# Side-chain replacements in a nanobody modelled against a DUF192 protein

The target is a DUF192 domain-containing protein from Cerasicoccus.

Target sequence: MTIGDQQIRVQLAIKQEEQQRGLMFRQTLAENDGMLFIFSRPESRSFWMRNVDLPLDVGYINPEGVLREVYPMYPHDENSVPSRGSDIQYVLEMNQDWYQEHKVFPGAKIDIALIADAMKDRGFNPAQFGMPDQ

Starting nanobody, numbered sequentially along the chain: QVQLVESGGGLVQPGGSLRLSCAASGITSNNYVAGWYRQAPGKQRELVARSIPDGRTKYADSVKGRFTISRDNDKSTVYLQMNSLKPEDTAVYYCNIEPLSRFDPDLRPSWGQGTQVTVSS

This is the structural model for those sequences.
Amino acid sequence: MTIGDQQIRVQLAIKQEEQQRGLMFRQTLAENDGMLFIFSRPESRSFWMRNVDLPLDVGYINPEGVLREVYPMYPHDENSVPSRGSDIQYVLEMNQDWYQEHKVFPGAKIDIALIADAMKDRGFNPAQFGMPDQ
Amino acid sequence: QVQLVESGGGLVQPGGSLRLSCAASGITSNNYVAGWYRQAPGKQRELVARSIPDGRTKYADSVKGRFTISRDNDKSTVYLQMNSLKPEDTAVYYCNIEPLSRFDPDLRPSWGQGTQVTVSS
């Protein structure tokens, strides 16, 4: 998938248990690999780093696929990193400093149609997540 | 609420075996870290064994090859098989279950009350 002009490879965290696990216990993550969390509705989000060994950045994304906020997250830090916005429907975790190094800033967009196709391949109905069903 | 009840402790001679059980109630998924810890008098609580949902395990060096953690998800029970017991294994053994969460700060590890294991001739 893409965010802004950058090509990335993401695992999709769609099921609640996938989202609760996230990147916990991972020892490696390739430079352009990440995890995209797909929630069923927009709301405020707050992530922490319990059981996460990798240094990460968190990107909070609204329902239109627009990146709104980016924050660093530190291994094992159980202090929450809340979104300022209340309309977060997607969360993209990348290696720490990835957003700055690849010049991906708030305003960058993800391709929601491509994500919806990947969700269908996993047996999910994108319409149940507020996504267009083409 | 998750509640944990350990059993299977007791007095055993060196070289003997014990199997600890941790019965969990209130668990709604298998998405948790299971662990056994122990604390001898005057010492800090230390990790003995842990199991994550994908089946990977970790053991303290002092018990590696002698102890085995396992779980029976159908019975919501975690086990510690302890073989070739030594006097230095004498401690209170605690079961620990930590539900996985990336965004719920109110989810905390649950601990049992502990079960005494004494290895003495």
């Amino acid at each position: 998938m893409t965010i802004g002009d950058q090509q990335i490879r993401v695992q999709l965290a769609i099921k609640q248990e996938e989202q609760q696990r996230g990147l916990m216990f991972r020892q490696t993550l390739a430079e352009n690999d990440g995890m995209l969390f797909i929630f069923s509705r927009p709301e405020s989000r707050s992530f922490w780093m319990r059981n996460v060994d990798l240094p990460l950045d968190v990107g909070y994304i609204n329902p239109e696929g627009v990146l709104r906020e980016v924050y660093p997250m530190y291994p094992h830090d159980e202090n929450s990193v809340p979104s300022r916005g209340s309309d977060i429907q997607y969360v993209l975790e990348m290696n720490q400093d990835w957003y700055q190094e690849h010049k991906v800033f708030p305003g960058a967009k993800i391709d929601i149609a491509l994500i919806a196709d990947a969700m269908k391949d996993r047996g999910f109905n994108p319409a149940q997540f507020g996504m267009p069903d083409q | 609420q998750v509640q944990l009840v350990e059993s299977g402790g007791g007095l055993v001679q060196p070289g003997g075996s014990l199997r600890l059980s941790c019965a969990a109630s209130g668990i709604t998924s298998n998405n948790y870290v299971a662990g056994w810890y122990r604390q001898a008098p005057g010492k800090q609580r230390e990790l003995v064994a842990r199991s994550i949902p994908d089946g990977r395990t970790k053991y303290a060096d002092s018990v590696k090859g002698r102890f085995t953690i396992s779980r029976d998800n159908d019975k919501s029970t975690v086990y510690l098989q302890m073989n070739s017991l030594k006097p230095e294994d004498t401690a209170v053994y605690y079961c620990n279950i930590e539900p996985l969460s990336r965004f719920d700060p109110d989810l905390r590890p649950s601990w049992g009350q502990g079960t005494q294991v004494t290895v003495s001739s």

All structures and binding outcomes here are computed predictions, with nothing measured.

1. The starting design is the first reference. I52T replaces a CDR2 isoleucine that rests against target F25. The replacement is predicted to be harmful. T52 still meets F25, and binder E98 gains a salt bridge to target R50, but the smaller, polar threonine probably covers the aromatic ring less well.

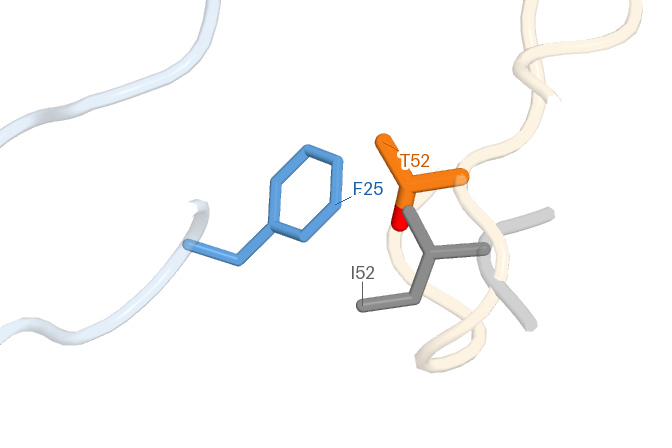
I52T beside target F25, with the old side chain gray, the new one orange and the target blue. Only one of the repeated predictions is pictured each time, with dashes for its possible hydrogen bonds; the text follows the consensus of the predictions, so the two can differ.

2. P53A alters a CDR2 proline that grazes target R21 and F25. R102L replaces a CDR3 arginine that lies against target R21, M24, F47 and V52, hydrogen-bonds to the Q20 and W48 backbones and pairs with E93. The variant is far inferior by the score, with no reliable binding mode. Leucine cannot form the salt bridge, a plausible cause, although P53A may contribute.

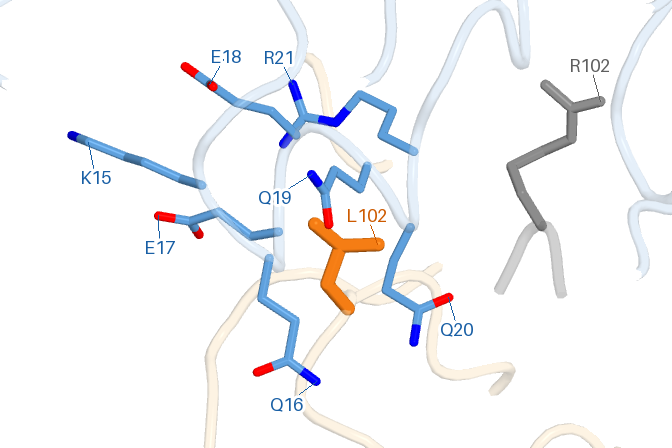
R102L, laid onto the earlier design's pose, with target K15 through R21.

3. E98Y and L100D replace two CDR3 residues, the first hydrogen-bonded to target N51 and the second nestled against R21, M24 and F25. Together they are predicted to be very harmful, and the nanobody's placement becomes uncertain. Burying aspartate beside methionine and phenylalanine is probably costly, but the two effects cannot be separated.

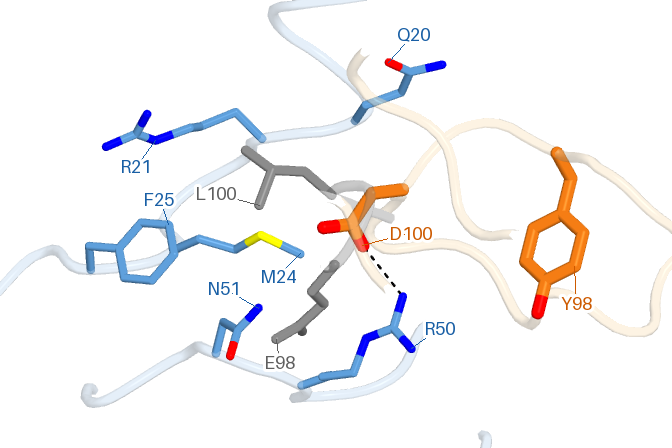
L100D and E98Y with target Q20, R21, M24, F25, R50 and N51.

4. This round combines V33I, in CDR1 against target F25, with E98G at the N51 contact and F103I, where a CDR3 ring touches target Q19, Q20, F39 and F47. By the score, the result is far inferior. No dependable complex emerges. Glycine loses the hydrogen-bonding side chain and may loosen the loop, though any of the three could be responsible.

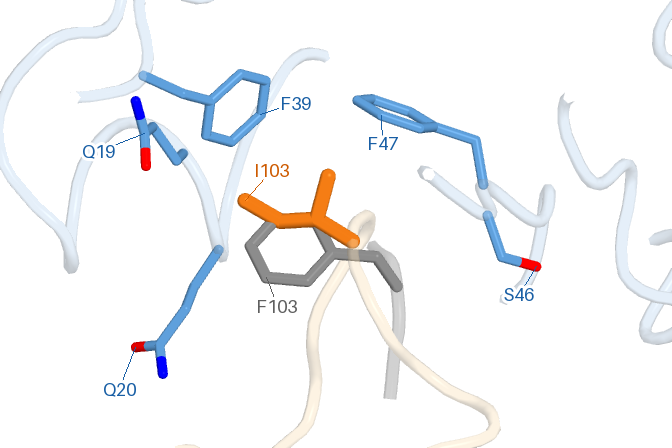
F103I with target Q19, Q20, F39, S46 and F47.

5. F103H changes the same ring, L107F replaces a leucine whose backbone bonds to target R50, and R108Y replaces a residue with no lasting contact. The combination is predicted to be strongly harmful. With no trustworthy model of the complex, the contacts offer no explanation.

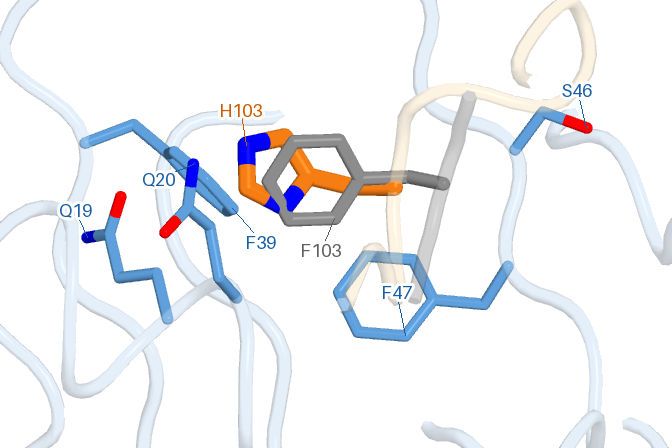
F103H with target Q19, Q20, F39, S46 and F47.

6. R102F replaces the arginine paired with target E93, and P105F a proline lying on target W48. The pair is far inferior by the score and yields no convincing binding geometry. Losing the charge may matter, as may exchanging a loop-stiffening proline for a bulky ring.

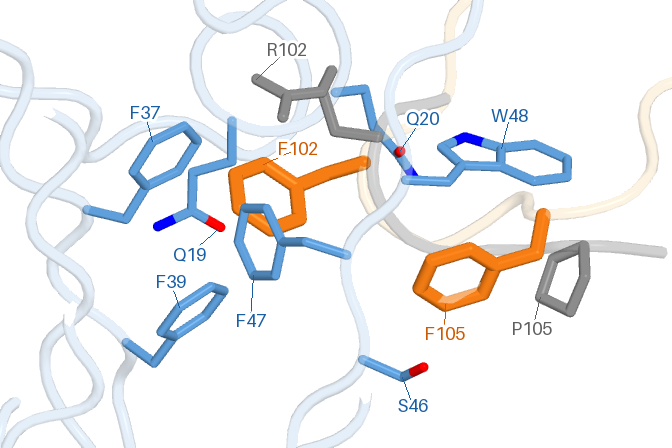
R102F and P105F, laid onto the earlier design's pose, with target residues including F37, F39, F47 and W48.

7. P53T, at the edge of target R21 and F25, accompanies S101W and F103S. Binder S101 hydrogen-bonds to target Q20 and, through its backbone, to W48, while F103 touches Q19, Q20, F39 and F47. The set is predicted to be very harmful, leaving the binding mode unresolved. Tryptophan may be too large for the serine's place, but it is not tested alone.

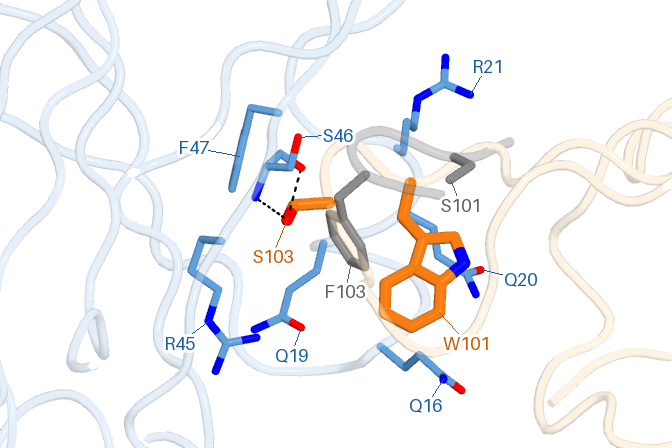
F103S and S101W with target residues including Q19, Q20, R21 and F47.

8. F103T replaces the ring against target Q19, Q20, F39 and F47, and D104N neutralizes an aspartate that only brushes W48. This variant is superior by the score and becomes the reference. T103 keeps only F47, and N104 remains marginal. Binder N31 gains a hydrogen bond to target Q20, and binder E98 a salt bridge to target R50. A smaller side chain or the lost charge may let the loop settle better.

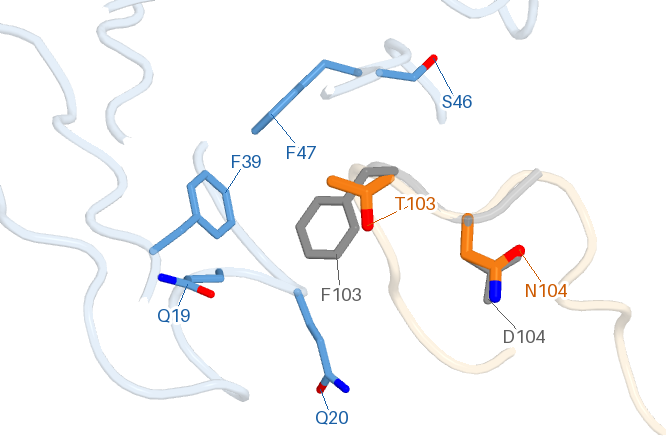
F103T and D104N with target Q19, Q20, F39, S46 and F47.

9. V33I and P53W enlarge two residues that now both touch target F25, while R108K changes one without a stable contact. The trio is predicted to be helpful and is carried forward. I33 stays on F25, W53 spans target R21 and F25, and K108 remains free. Binder R50 now meets F25 and binder N31 meets R21. Binder L100 trades F25 for Q20, and R102 loses its backbone bond to Q20. Fuller nonpolar coverage of F25 is a likely reason, though no replacement is isolated.

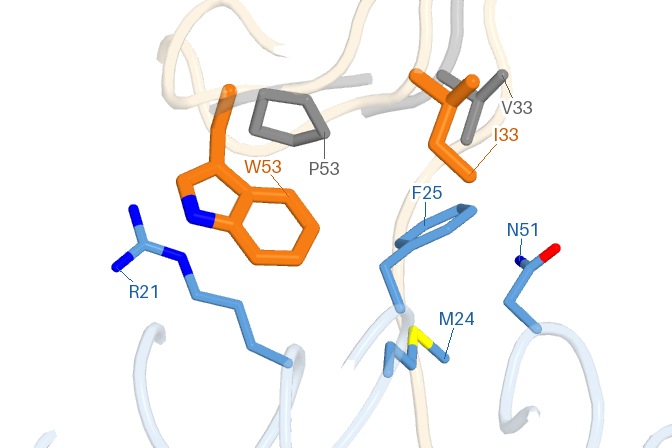
P53W and V33I with target R21, M24, F25 and N51.

10. P99K replaces a CDR3 proline that has no persistent contact with the target. By the score it is superior, and it joins the reference. K99 makes no steady contact either, but binder W53 now reaches target M24. The benefit is probably indirect, perhaps from freeing the loop's backbone.

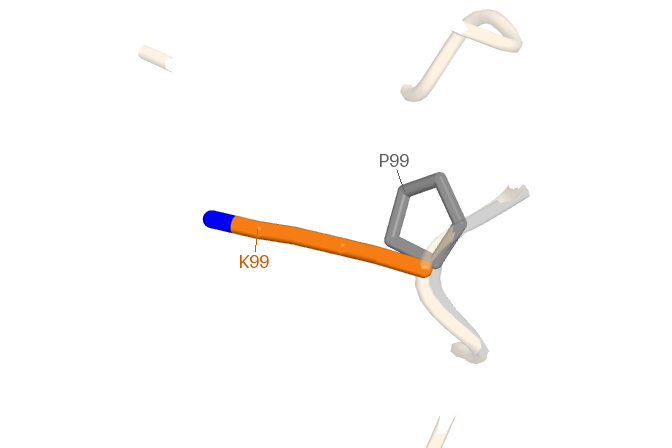
P99K, with no target residue close enough to be drawn.

11. L100M replaces the leucine against target Q20 and M24, and T103V the threonine against F47. Both changes are modest, yet together they are predicted to be very harmful. M100 touches R21 and M24, and V103 keeps F47. Binder W53 loses M24, and R102 loses target R21 and G22, suggesting that the surrounding fit is disturbed.

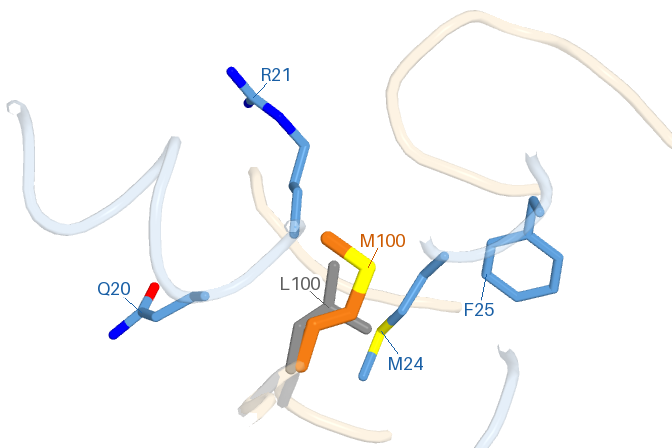
L100M with target Q20, R21, M24 and F25.

12. L100Y alone puts a ring where leucine meets target Q20 and M24. It is far inferior by the score. Y100 keeps both contacts and adds R21, while binder R102 regains its backbone bond to Q20 but loses R21 and G22. The ring may crowd the arginine's site.

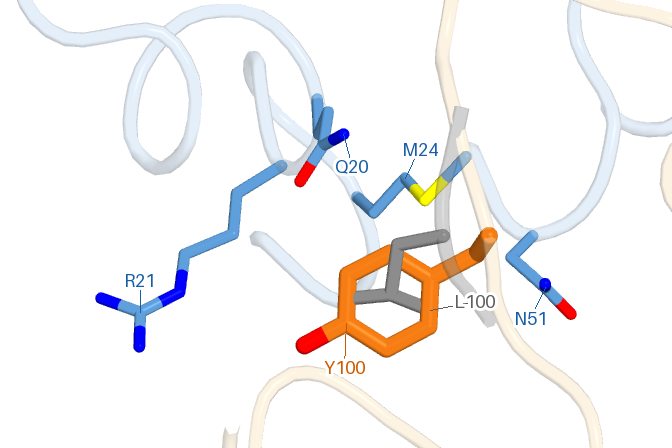
L100Y with target Q20, R21, M24 and N51.

13. L100R introduces a positive charge at the same contact with target Q20 and M24. It is predicted to be strongly harmful, and no credible complex is obtained. A long, charged side chain probably fits poorly near target R21 and binder R102. Taken with the preceding rounds, this suggests that the site suits leucine's compact, nonpolar shape.

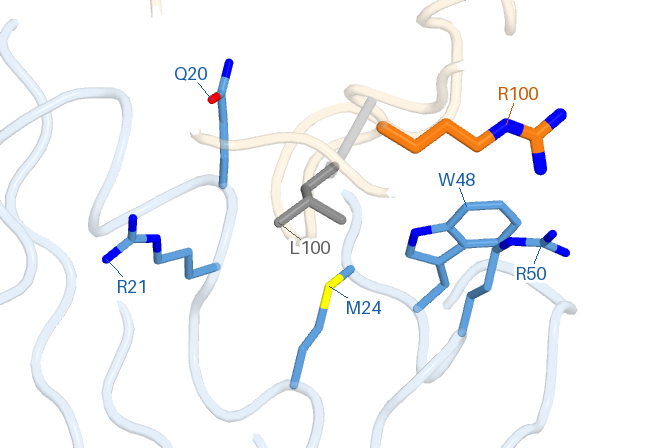
L100R with target Q20, R21, M24, W48 and R50.

14. N31T replaces a CDR1 asparagine that hydrogen-bonds to target Q20, R21 and the E17 backbone, and T103N changes the residue on F47. The score places this variant far below the reference. T31 retains only R21. N103 adds target F39 and binder P105 adds S46 and S80, but R102 loses R21 and G22. Threonine probably lacks the reach to replace the N31 amide, though T103N may share the blame.

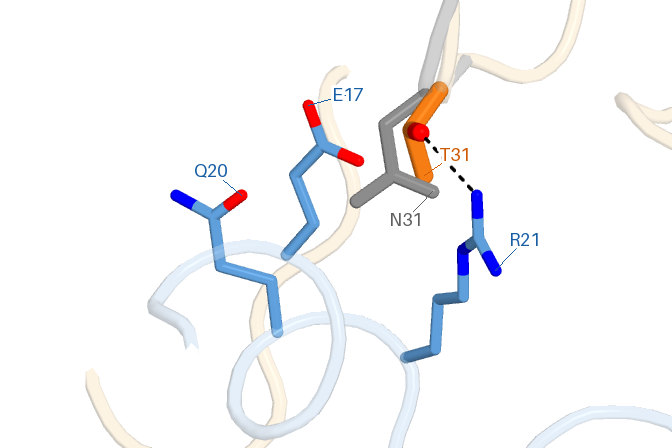
N31T with target E17, Q20 and R21.

15. I33F exchanges the isoleucine on target F25 for an aromatic residue. The replacement is predicted to be very harmful. F33 still touches F25, yet binder R102 again loses target R21 and G22. Since valine and isoleucine are both accommodated here, the larger ring may shift the nanobody out of position.

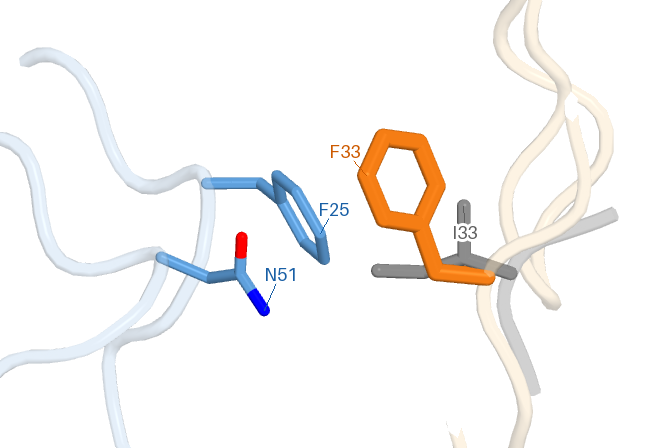
I33F with target F25 and N51.

16. W53V shrinks the residue covering target R21, M24 and F25. It comes with S101R, at the backbone bond to W48, and T103F, at the F47 contact. The combination is far inferior by the score. V53 loses M24, R101 keeps its bond, and F103 recovers Q19, Q20 and F39. Binder L100 returns to F25 and R102 bonds to Q20 again, while N31 loses its Q20 hydrogen bond and L100 its Q20 contact. This partial return to the starting arrangement may undo the earlier gains.

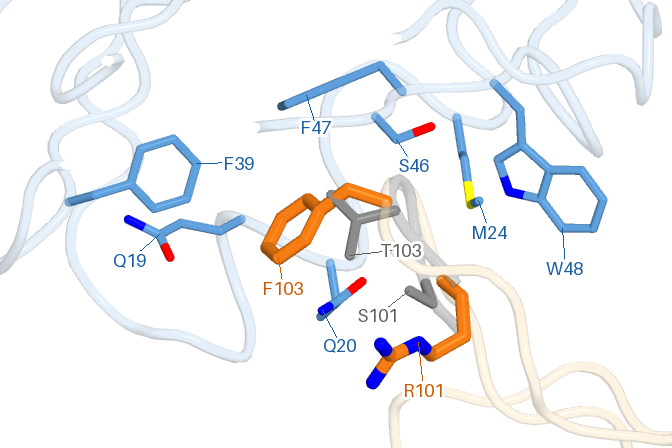
T103F and S101R with target residues including Q19, Q20, F39, F47 and W48.

17. I52Y changes a contact with target F25, R56F removes a CDR2 arginine that hydrogen-bonds to the F25 backbone, and R102Y replaces the partner of target E93. The three are predicted to be very harmful, with no reliable placement of the nanobody. Lost polar bonds and added bulk could both contribute.

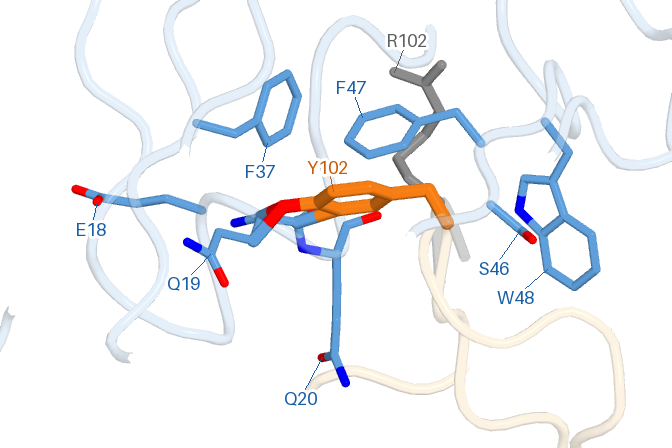
R102Y with target E18, Q19, Q20, F37, S46, F47 and W48.

The best design is the reference from round 10, carrying V33I, P53W, P99K, F103T, D104N and R108K. It is far superior to the start by the score, and its interface is modelled with confidence.

Final sequence: QVQLVESGGGLVQPGGSLRLSCAASGITSNNYIAGWYRQAPGKQRELVARSIWDGRTKYADSVKGRFTISRDNDKSTVYLQMNSLKPEDTAVYYCNIEKLSRTNPDLKPSWGQGTQVTVSS

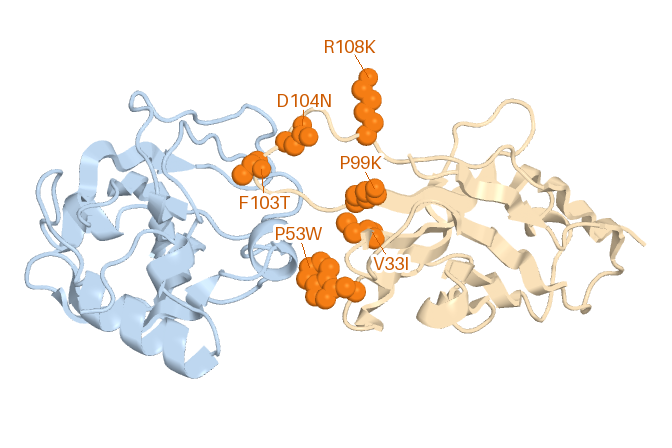
The whole final complex, with the target pale blue, the binder pale orange and side chains that differ from the start as orange spheres.

The predictions favor a closely fitted cover over target R21, M24 and F25. Binder I33 and I52 supply branched, nonpolar side chains, W53 a broad ring, and binder R50 and R56 further contacts with F25. Leucine is preferred at position 100, against target Q20 and M24.

They also favor keeping the polar anchors. Binder R102 pairs with target E93 and, like S101, bonds to the W48 backbone. Binder N31 bonds to target E17, Q20 and R21, and binder E98 to target R50 and N51. Every variant replacing N31, E98, S101 or R102 fares much worse, though always alongside other changes. The favored CDR3 also has a small threonine at 103 against target F47, proline at 105 against W48, and lysine in place of proline at 99.

The changes to avoid are a ring at binder position 33, a ring or charge at 100, and threonine at 52. Added contacts are no guarantee of better predicted binding, particularly when binder R102 loses its fit against target R21 and G22.